# Tuning a nanobody against a bacterial cupin

The target, a bacterial cupin: MHDRPKAIPTRQVSNERVIVTEWRFAPGAETGWHIHQHDYVVVPQTDGQLLLETTQGNRESQLHAGSSYAGLKGVEHNVVNATDHEVVFIEVEIL

The starting nanobody (VHH): EVQLVESGGGVVQPGGSLRLSCAASGFTSDDNIMYWYRQAAGIERELIASISSGGTTYYVDSVKGRFTISRDNSENTMYLQMNSLRAEDTGLYYCAAIEFRTVRGQRTVDFYWGQGTLVTVSS

Here is the predicted structure of the unmutated complex.
Amino acid sequence: MHDRPKAIPTRQVSNERVIVTEWRFAPGAETGWHIHQHDYVVVPQTDGQLLLETTQGNRESQLHAGSSYAGLKGVEHNVVNATDHEVVFIEVEIL
Amino acid sequence: EVQLVESGGGVVQPGGSLRLSCAASGFTSDDNIMYWYRQAAGIERELIASISSGGTTYYVDSVKGRFTISRDNSENTMYLQMNSLRAEDTGLYYCAAIEFRTVRGQRTVDFYWGQGTLVTVSS
Repeated sequence: MHDRPKAIPTRQVSNERVIVTEWRFAPGAETGWHIHQHDYVVVPQTDGQLLLETTQGNRESQLHAGSSYAGLKGVEHNVVNATDHEVVFIEVEIL
Repeated sequence: EVQLVESGGGVVQPGGSLRLSCAASGFTSDDNIMYWYRQAAGIERELIASISSGGTTYYVDSVKGRFTISRDNSENTMYLQMNSLRAEDTGLYYCAAIEFRTVRGQRTVDFYWGQGTLVTVSS
């Protein structure tokens, strides 16, 4: 049994203030479980829907291209592209 | 439990064609995506194409224009038509699937692998 589909991160900016990463998800791809080490902003580049697997149960998040939202340091989840098309968002971590 | 069985692998010359099939059984929801992955020797398995139950397709750049994914929902069978084959297309080709279901008001996801079918492109 081999690895499940993984989202592809591409680092765009890394300096003393921010880390900016493009996340590109094939249909059904996932980030893997992680704990956010910094506060962050998500800037969707496509419409889409994410399935968020958390220790408290699963939630869904609707993405609208250009409609940003924020997340907090300490959030722990796995993020899955719950659509049948490619989903792309930019994640800006605030150091 | 979803089960996936691949067939159609074989040996072909460069420039040739093959058609792979993946017979699926056991889906309990209409909301699923089927995939083709390939694995060359010494390399991790890579996604090459997908098709949703609604017919939406996705391809990686290296196979666009050469490979066509399709599915017949009445037969629960997915196909991969591979044309203009190259030596670098040699590898073990896996069918895979993801199924989204709602269980007790929560959307969940399960992922399944087939066992693979070998494609060898050589002179």

The site combines the target's N-terminal stretch (His2 to Pro5), a patch around Pro27 and Gly28, strands carrying Leu51, Asn58 and Glu60, and a loop running from Ala82 to Glu86. The binder's CDR1 and CDR2 sit around target Pro27 and Asp84, while CDR3 spans the strands and the N-terminal stretch. Numbering is sequential along each chain rather than by an antibody scheme.

All structures and binding changes here come from a model's assessment of each predicted interface, not from measurement. Each mutant is compared with the parent sequence, meaning the best design so far.

## CDR3 at the strands, CDR1 at Pro27

The first mutant is Arg107His in CDR3. The binder's arginine lies against target Glu60 and forms a salt bridge with it. It also hydrogen-bonds to the backbone of Ala82 and, through its own backbone, to Asn58. Predicted binding is far weaker, and the nanobody can no longer be placed reliably. Histidine is shorter and mostly neutral, so it probably lacks the reach and charge for this job.

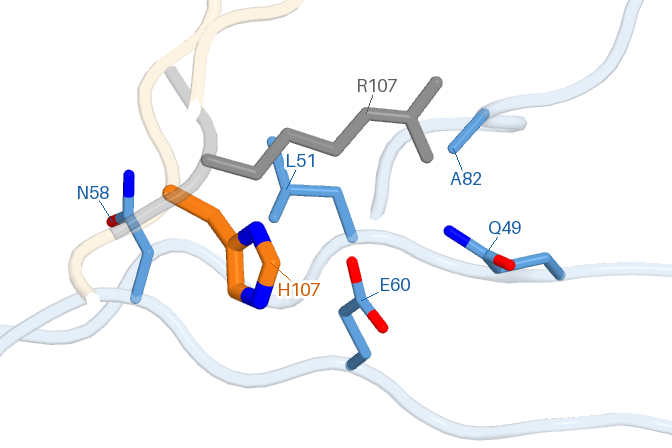
Arg107His with target Gln49, Leu51, Asn58, Glu60 and Ala82, showing the old side chain in gray, the new one in orange and the target residues in blue. These views use one predicted model apiece and draw its polar contacts as dashes; a bond that most other predictions lack is treated as absent in the text.

Tyr35Ala removes a CDR1 ring that hydrogen-bonds to the backbone of target Pro27. The calculation disfavors it. Alanine makes no lasting contact and the binder shifts, gaining some CDR3 packing but losing the hydrogen bonds from its Ser52 and Thr56 to target Asp84. The tyrosine seems to help set the docking position.

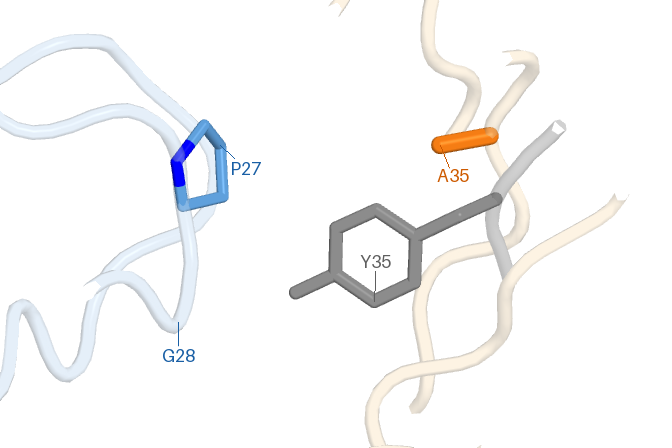
Tyr35Ala beside target Pro27 and Gly28.

Arg107Gln puts a neutral amide in place of the arginine that pairs with target Glu60. This is predicted to be severely damaging, and again no dependable pose emerges. A polar, flexible side chain is apparently not enough to replace arginine.

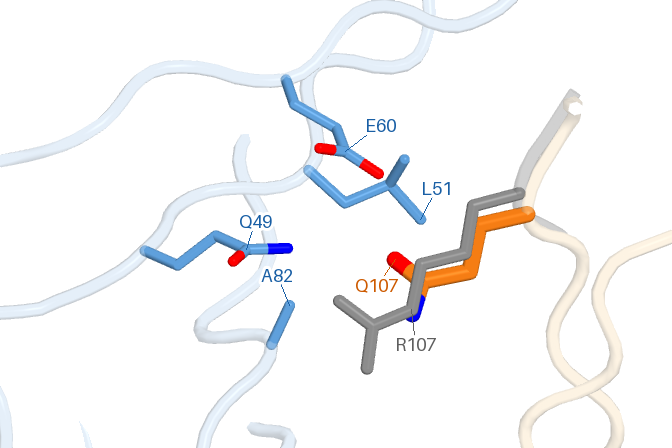
Arg107Gln with target Gln49, Leu51, Glu60 and Ala82.

Arg104Gly removes another CDR3 arginine, one with no consistent target partner. Predicted affinity is about the same, and glycine makes no consistent contact either. An arginine's value in this loop evidently depends on what it can reach. Neutral swaps like this are not carried forward, so the starting design remains the parent sequence.

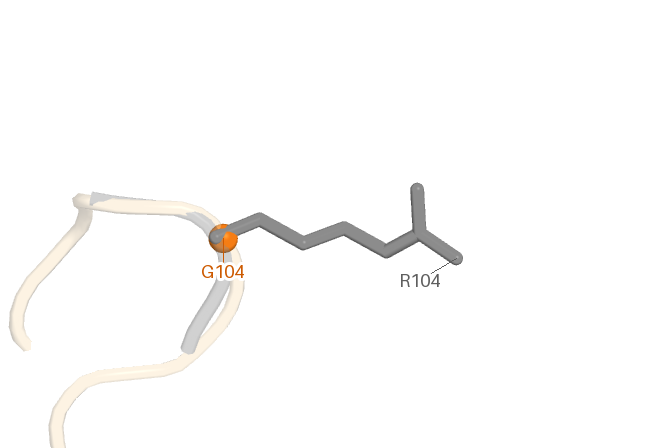
Arg104Gly, with no target residue near enough to draw.

## Around target Gly28 and Asp84

Ile98Leu rearranges the CDR3 side chain resting on target Gly28. Predicted binding is stronger, and Leu98 enters the parent sequence. Leucine touches the same glycine, so the contacts alone don't explain the gain. Moving the branch point outward may let it sit more comfortably against the backbone that glycine leaves exposed.

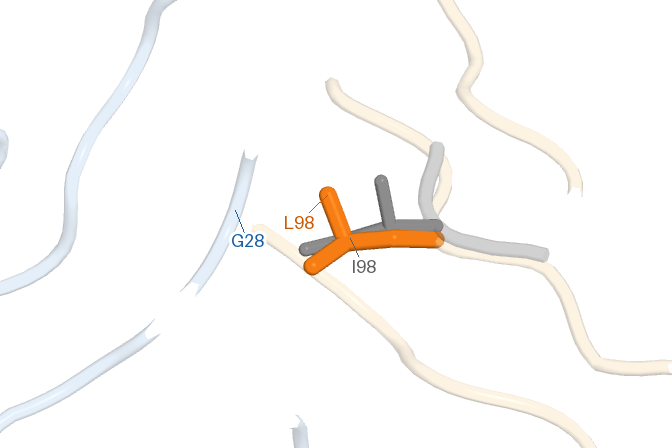
Ile98Leu against target Gly28.

In CDR2, Ser52Gly deletes a side chain that touches target Asp84 and hydrogen-bonds to it. The swap is predicted to be tolerated, without a gain. Glycine only grazes Asp84, but binder Ile33 now contacts that residue, Tyr35 leans on target Pro27, and Arg107 bonds to target Gln49. These additions may offset the loss.

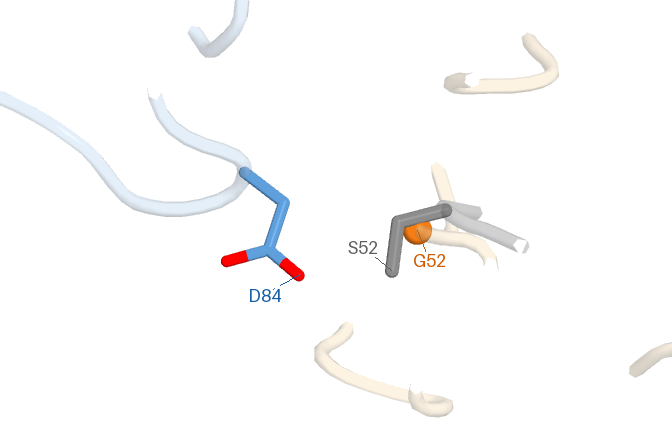
Ser52Gly next to target Asp84.

## The strands and their flanking patches

Arg107Asn and Phe111Met come together in CDR3. The arginine engages target Asn58 and Glu60, while the phenylalanine covers Arg4 and Pro5. Predicted affinity is lower. Asn107 keeps the backbone bond to Asn58 but offers Glu60 a hydrogen bond in place of a salt bridge. Met111 lies along target His2, Asp3 and Arg4, and binder Leu98 and Val109 also pick up Arg4. Losing the arginine is a plausible cause given the earlier mutants, though the two swaps can't be separated.

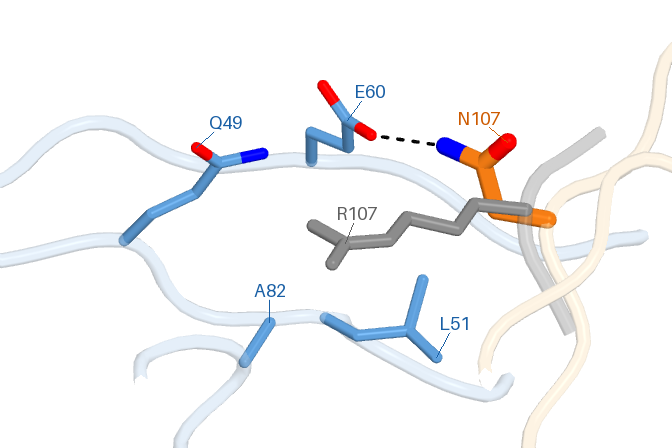
Arg107Asn with target Gln49, Leu51, Glu60 and Ala82.

Gln106Glu puts a negative charge on a CDR3 residue that hydrogen-bonds to the backbone of target Asn58. The calculation shows no real preference. Glutamate preserves that bond and settles against Gly57 and Asn58, but the extra contact brings no evident benefit, so glutamine stays.

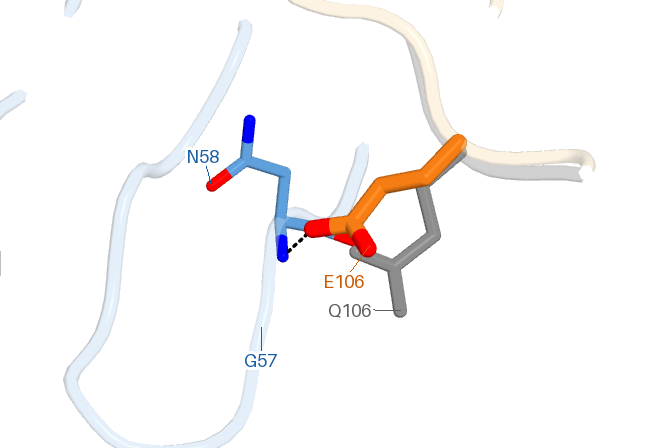
Gln106Glu alongside target Gly57 and Asn58.

The next mutant pairs Tyr58Thr in CDR2 with Val109Trp in CDR3. The tyrosine lies across target Ala26, Pro27 and Glu86, and the valine meets Leu51. The pair is strongly disfavored by the calculation, which finds no convincing placement for the binder. Removing one ring could leave a gap and adding another could crowd the strands, but this mutant alone can't assign the blame.

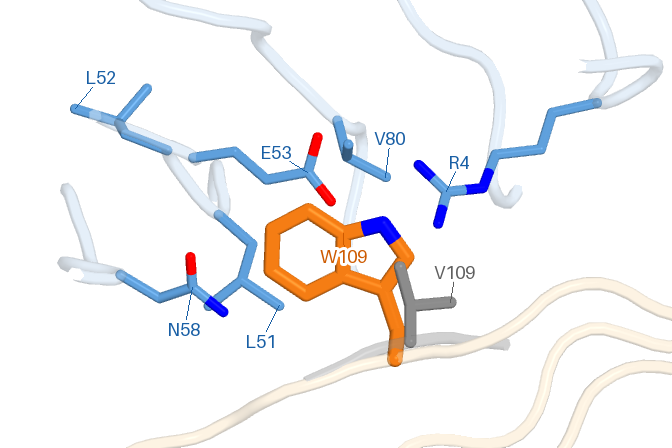
Val109Trp among target Arg4, Leu51, Glu53, Asn58 and Val80.

## CDR3 over Gly28 and Ala82

Leu98Phe sets an aromatic ring where the binder's leucine meets target Gly28. Predicted binding is much weaker. Phenylalanine still touches Gly28 and also reaches Val80, so lost contact isn't the explanation. The rigid ring may simply be too bulky for the space.

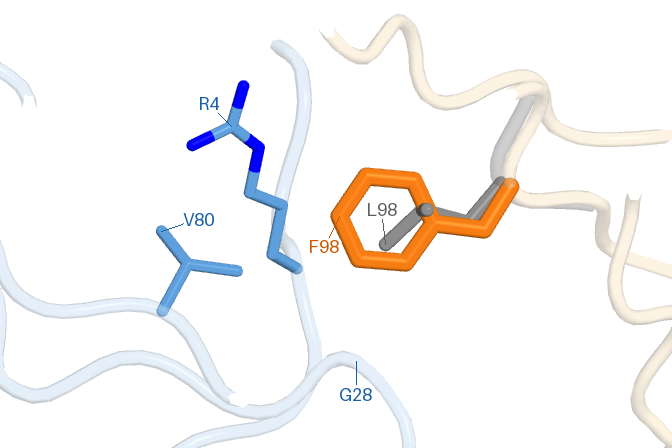
Leu98Phe with target Arg4, Gly28 and Val80.

Leu98Gln offers the same target glycine a polar side chain of roughly leucine's size. It is predicted to be highly damaging, even though glutamine hydrogen-bonds to the Gly28 backbone and touches Arg4. That bond probably doesn't repay the cost of stripping water from an amide. Taken together, the variants at 98 suggest a need for a medium-sized aliphatic residue.

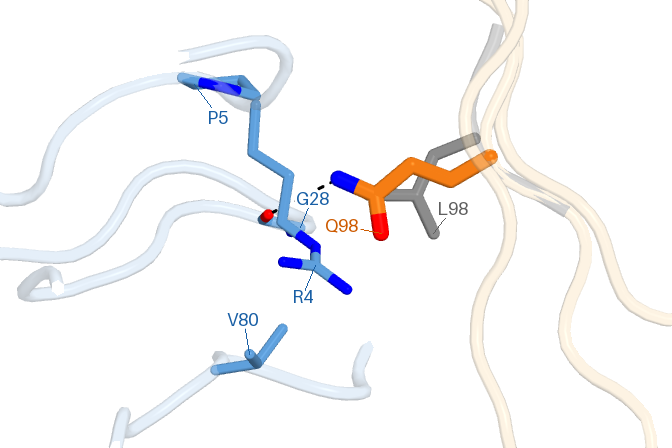
Leu98Gln with target Arg4, Pro5, Gly28 and Val80.

Phe100Arg replaces the CDR3 ring that rests on target Ala82. Predicted affinity drops. Arginine maintains the contact and adds a hydrogen bond to the Ala82 backbone, while packing elsewhere rearranges: binder Ile33 trades target Pro27 for Asp84, and Tyr35 trades Pro5 for Pro27. A nonpolar face likely suits the alanine's methyl group better than a charged chain does.

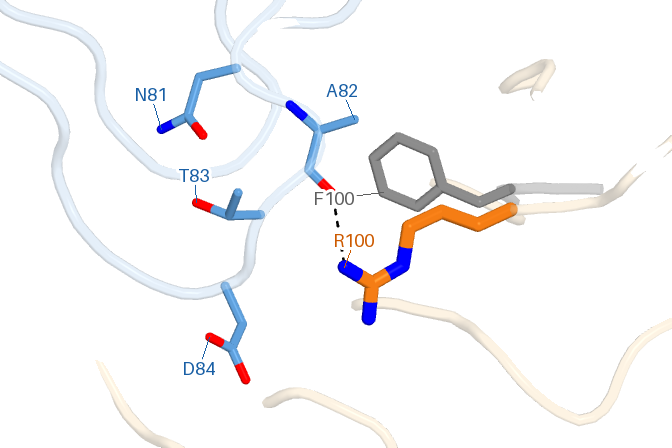
Phe100Arg beside target Asn81, Ala82, Thr83 and Asp84.

## The Pro27 patch and the Asn58 edge

Ile33Leu in CDR1 is combined with Ser52Tyr in CDR2. The isoleucine touches target Pro27, and the serine bonds to Asp84. Predicted binding hardly moves, and neither swap is kept. Leu33 still meets Pro27, while Tyr52 leans on Asp84 without the hydrogen bond. As with the glycine mutant, that bond looks dispensable.

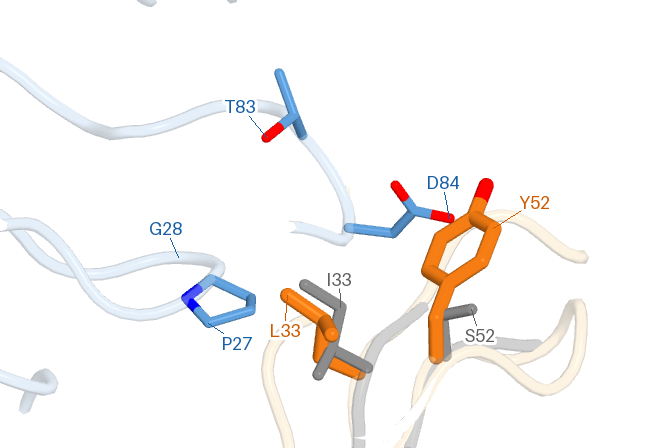
Ile33Leu and Ser52Tyr with target Pro27, Gly28, Thr83 and Asp84.

Gln106Arg brings a positive charge to the binder residue that bonds to the backbone of target Asn58. This swap is disfavored by the calculation. The hydrogen bond survives, so the contacts give no clear reason. Since the similarly shaped glutamate is tolerated in place of glutamine, arginine's length or positive charge may be responsible.

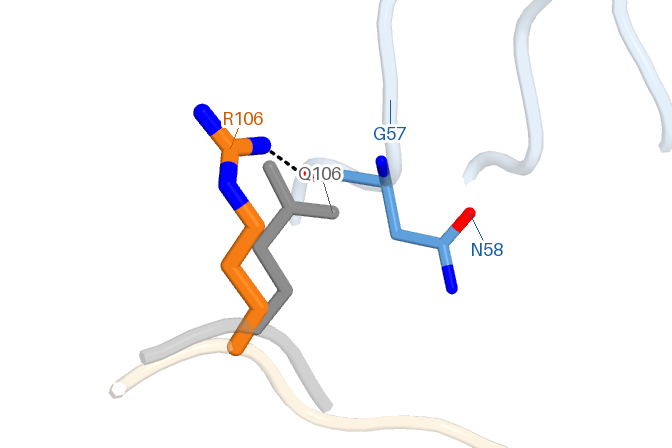
Gln106Arg alongside target Gly57 and Asn58.

Tyr58Thr now appears alone, removing the CDR2 ring from target Ala26, Pro27 and Glu86. Predicted affinity is far lower. Threonine merely brushes Asp84 and the binder repositions, with Ile33 leaving target Pro27 and Tyr35 losing its hydrogen bond there. Aromatic rings stack well on proline, and this one probably anchors the patch. Its loss could account for the earlier double mutant, leaving the effect of Val109Trp unknown.

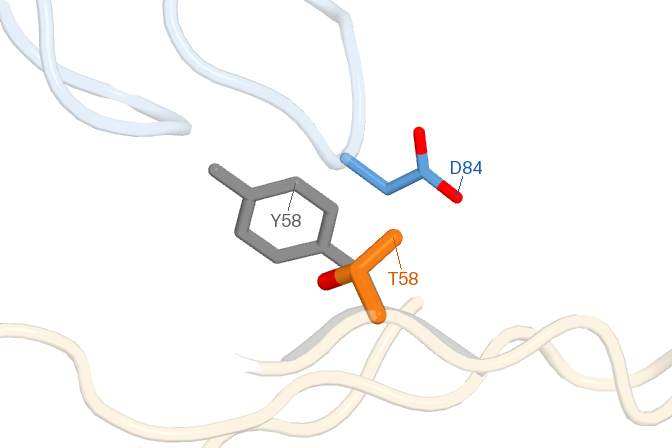
Tyr58Thr near target Asp84, with the old binder superimposed on the new pose.

Thr108Val exchanges a hydroxyl for a methyl on a CDR3 residue that only skims target Asn58. The calculation treats it as neutral, and threonine stays. Valine's contact is just as faint, so polarity seems to matter little here.

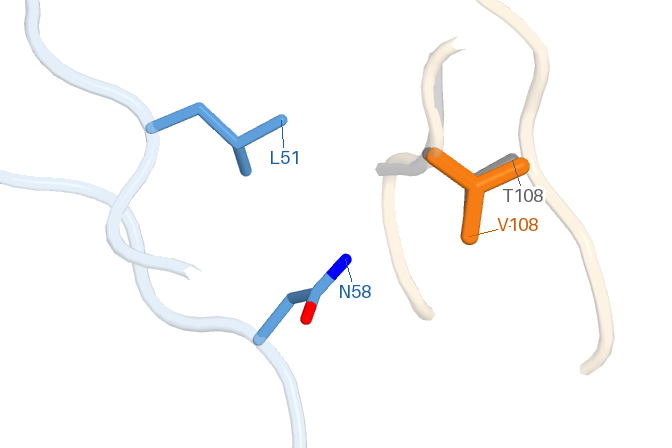
Thr108Val near target Leu51 and Asn58.

## CDR3 between Glu60 and the N-terminal stretch

Thr102Arg and Phe111Ser are made together in CDR3. The threonine has no regular target partner, while the phenylalanine covers target Arg4 and Pro5. The pair is predicted to be advantageous, and both swaps join Leu98 in the parent sequence.

Arg102 takes over the salt bridge to target Glu60 from Arg107, which now hydrogen-bonds to Gln49. Ser111 scarcely reaches target His2, but binder Leu98 gains contact with Arg4. The wider polar network is an appealing explanation, although neither swap is tested alone and so neither can claim the credit.

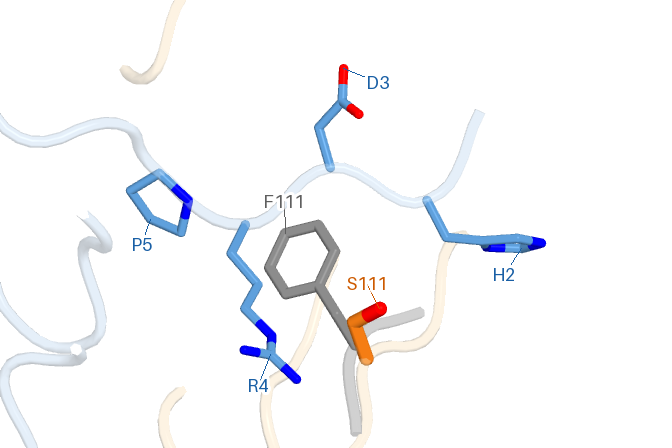
Phe111Ser with target His2, Asp3, Arg4 and Pro5.

Val109Ser alters a CDR3 residue that touches target Leu51 and, in this parent sequence, hydrogen-bonds through its own backbone to Arg4. Predicted binding weakens. Serine forms a hydrogen bond to Arg4, but the backbone bond and the Leu51 contact are gone. Its hydroxyl may compete with the backbone for Arg4, or sit poorly beside a leucine.

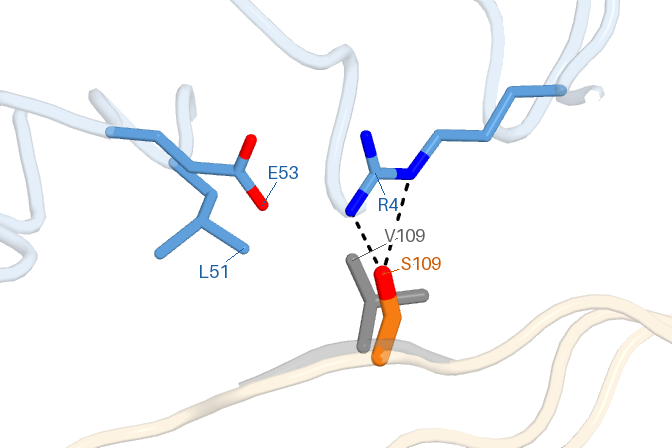
Val109Ser with target Arg4, Leu51 and Glu53.

Val109Ala trims the same valine, between target Arg4 and Leu51, to a methyl group. The calculation favors it, and the swap is kept. Alanine also gives up Leu51 but retains the backbone bond to Arg4. Lost packing is therefore unlikely to explain the serine result by itself. A small nonpolar residue may let the binder's backbone settle more easily against Arg4.

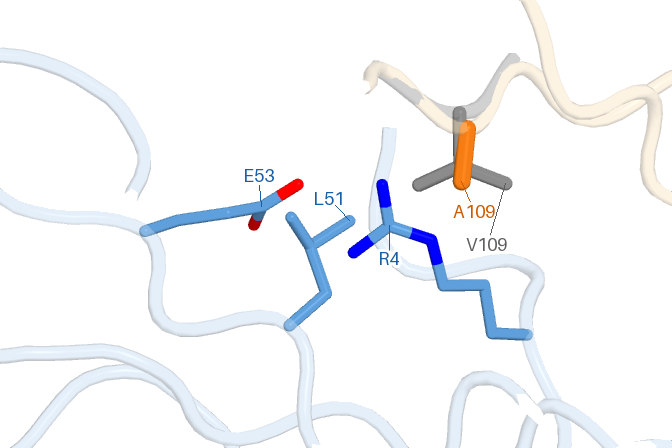
Val109Ala with target Arg4, Leu51 and Glu53.

## The interface as a whole

The best design carries Ile98Leu, Thr102Arg, Val109Ala and Phe111Ser, all in CDR3. Its predicted binding is far stronger than the starting design's, and its interface is modelled with confidence.

Its sequence: EVQLVESGGGVVQPGGSLRLSCAASGFTSDDNIMYWYRQAAGIERELIASISSGGTTYYVDSVKGRFTISRDNSENTMYLQMNSLRAEDTGLYYCAALEFRRVRGQRTADSYWGQGTLVTVSS

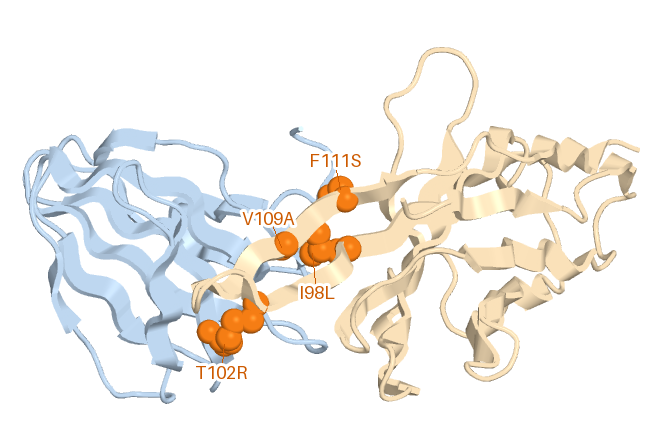
The final complex, with the target in pale blue, the binder in pale orange and the side chains that differ from the start as orange spheres.

The predictions favor a binder that holds target Pro27 with Tyr58 and Tyr35, the first supplying a broad ring and the second a hydrogen bond to the target backbone. Shrinking either shifts the pose. In CDR3 they favor nonpolar residues of well-matched size: leucine at 98 over target Gly28, phenylalanine at 100 on Ala82, and alanine at 109, where the binder's backbone bonds to Arg4.

Around target Gln49, Asn58 and Glu60, the predictions favor keeping Arg107. Adding Arg102 as a partner for Glu60 is also favored, at least together with Ser111. Binder positions 52, 104 and 108 look more forgiving, and 106 accepts glutamine or glutamate.

The swaps to avoid are shorter, neutral residues at 107, an aromatic or polar residue at 98, arginine at 100 or 106, and serine at 109. Several of these make a new hydrogen bond and still lower predicted affinity, so on this surface a side chain's size and polarity are a better guide than an added bond.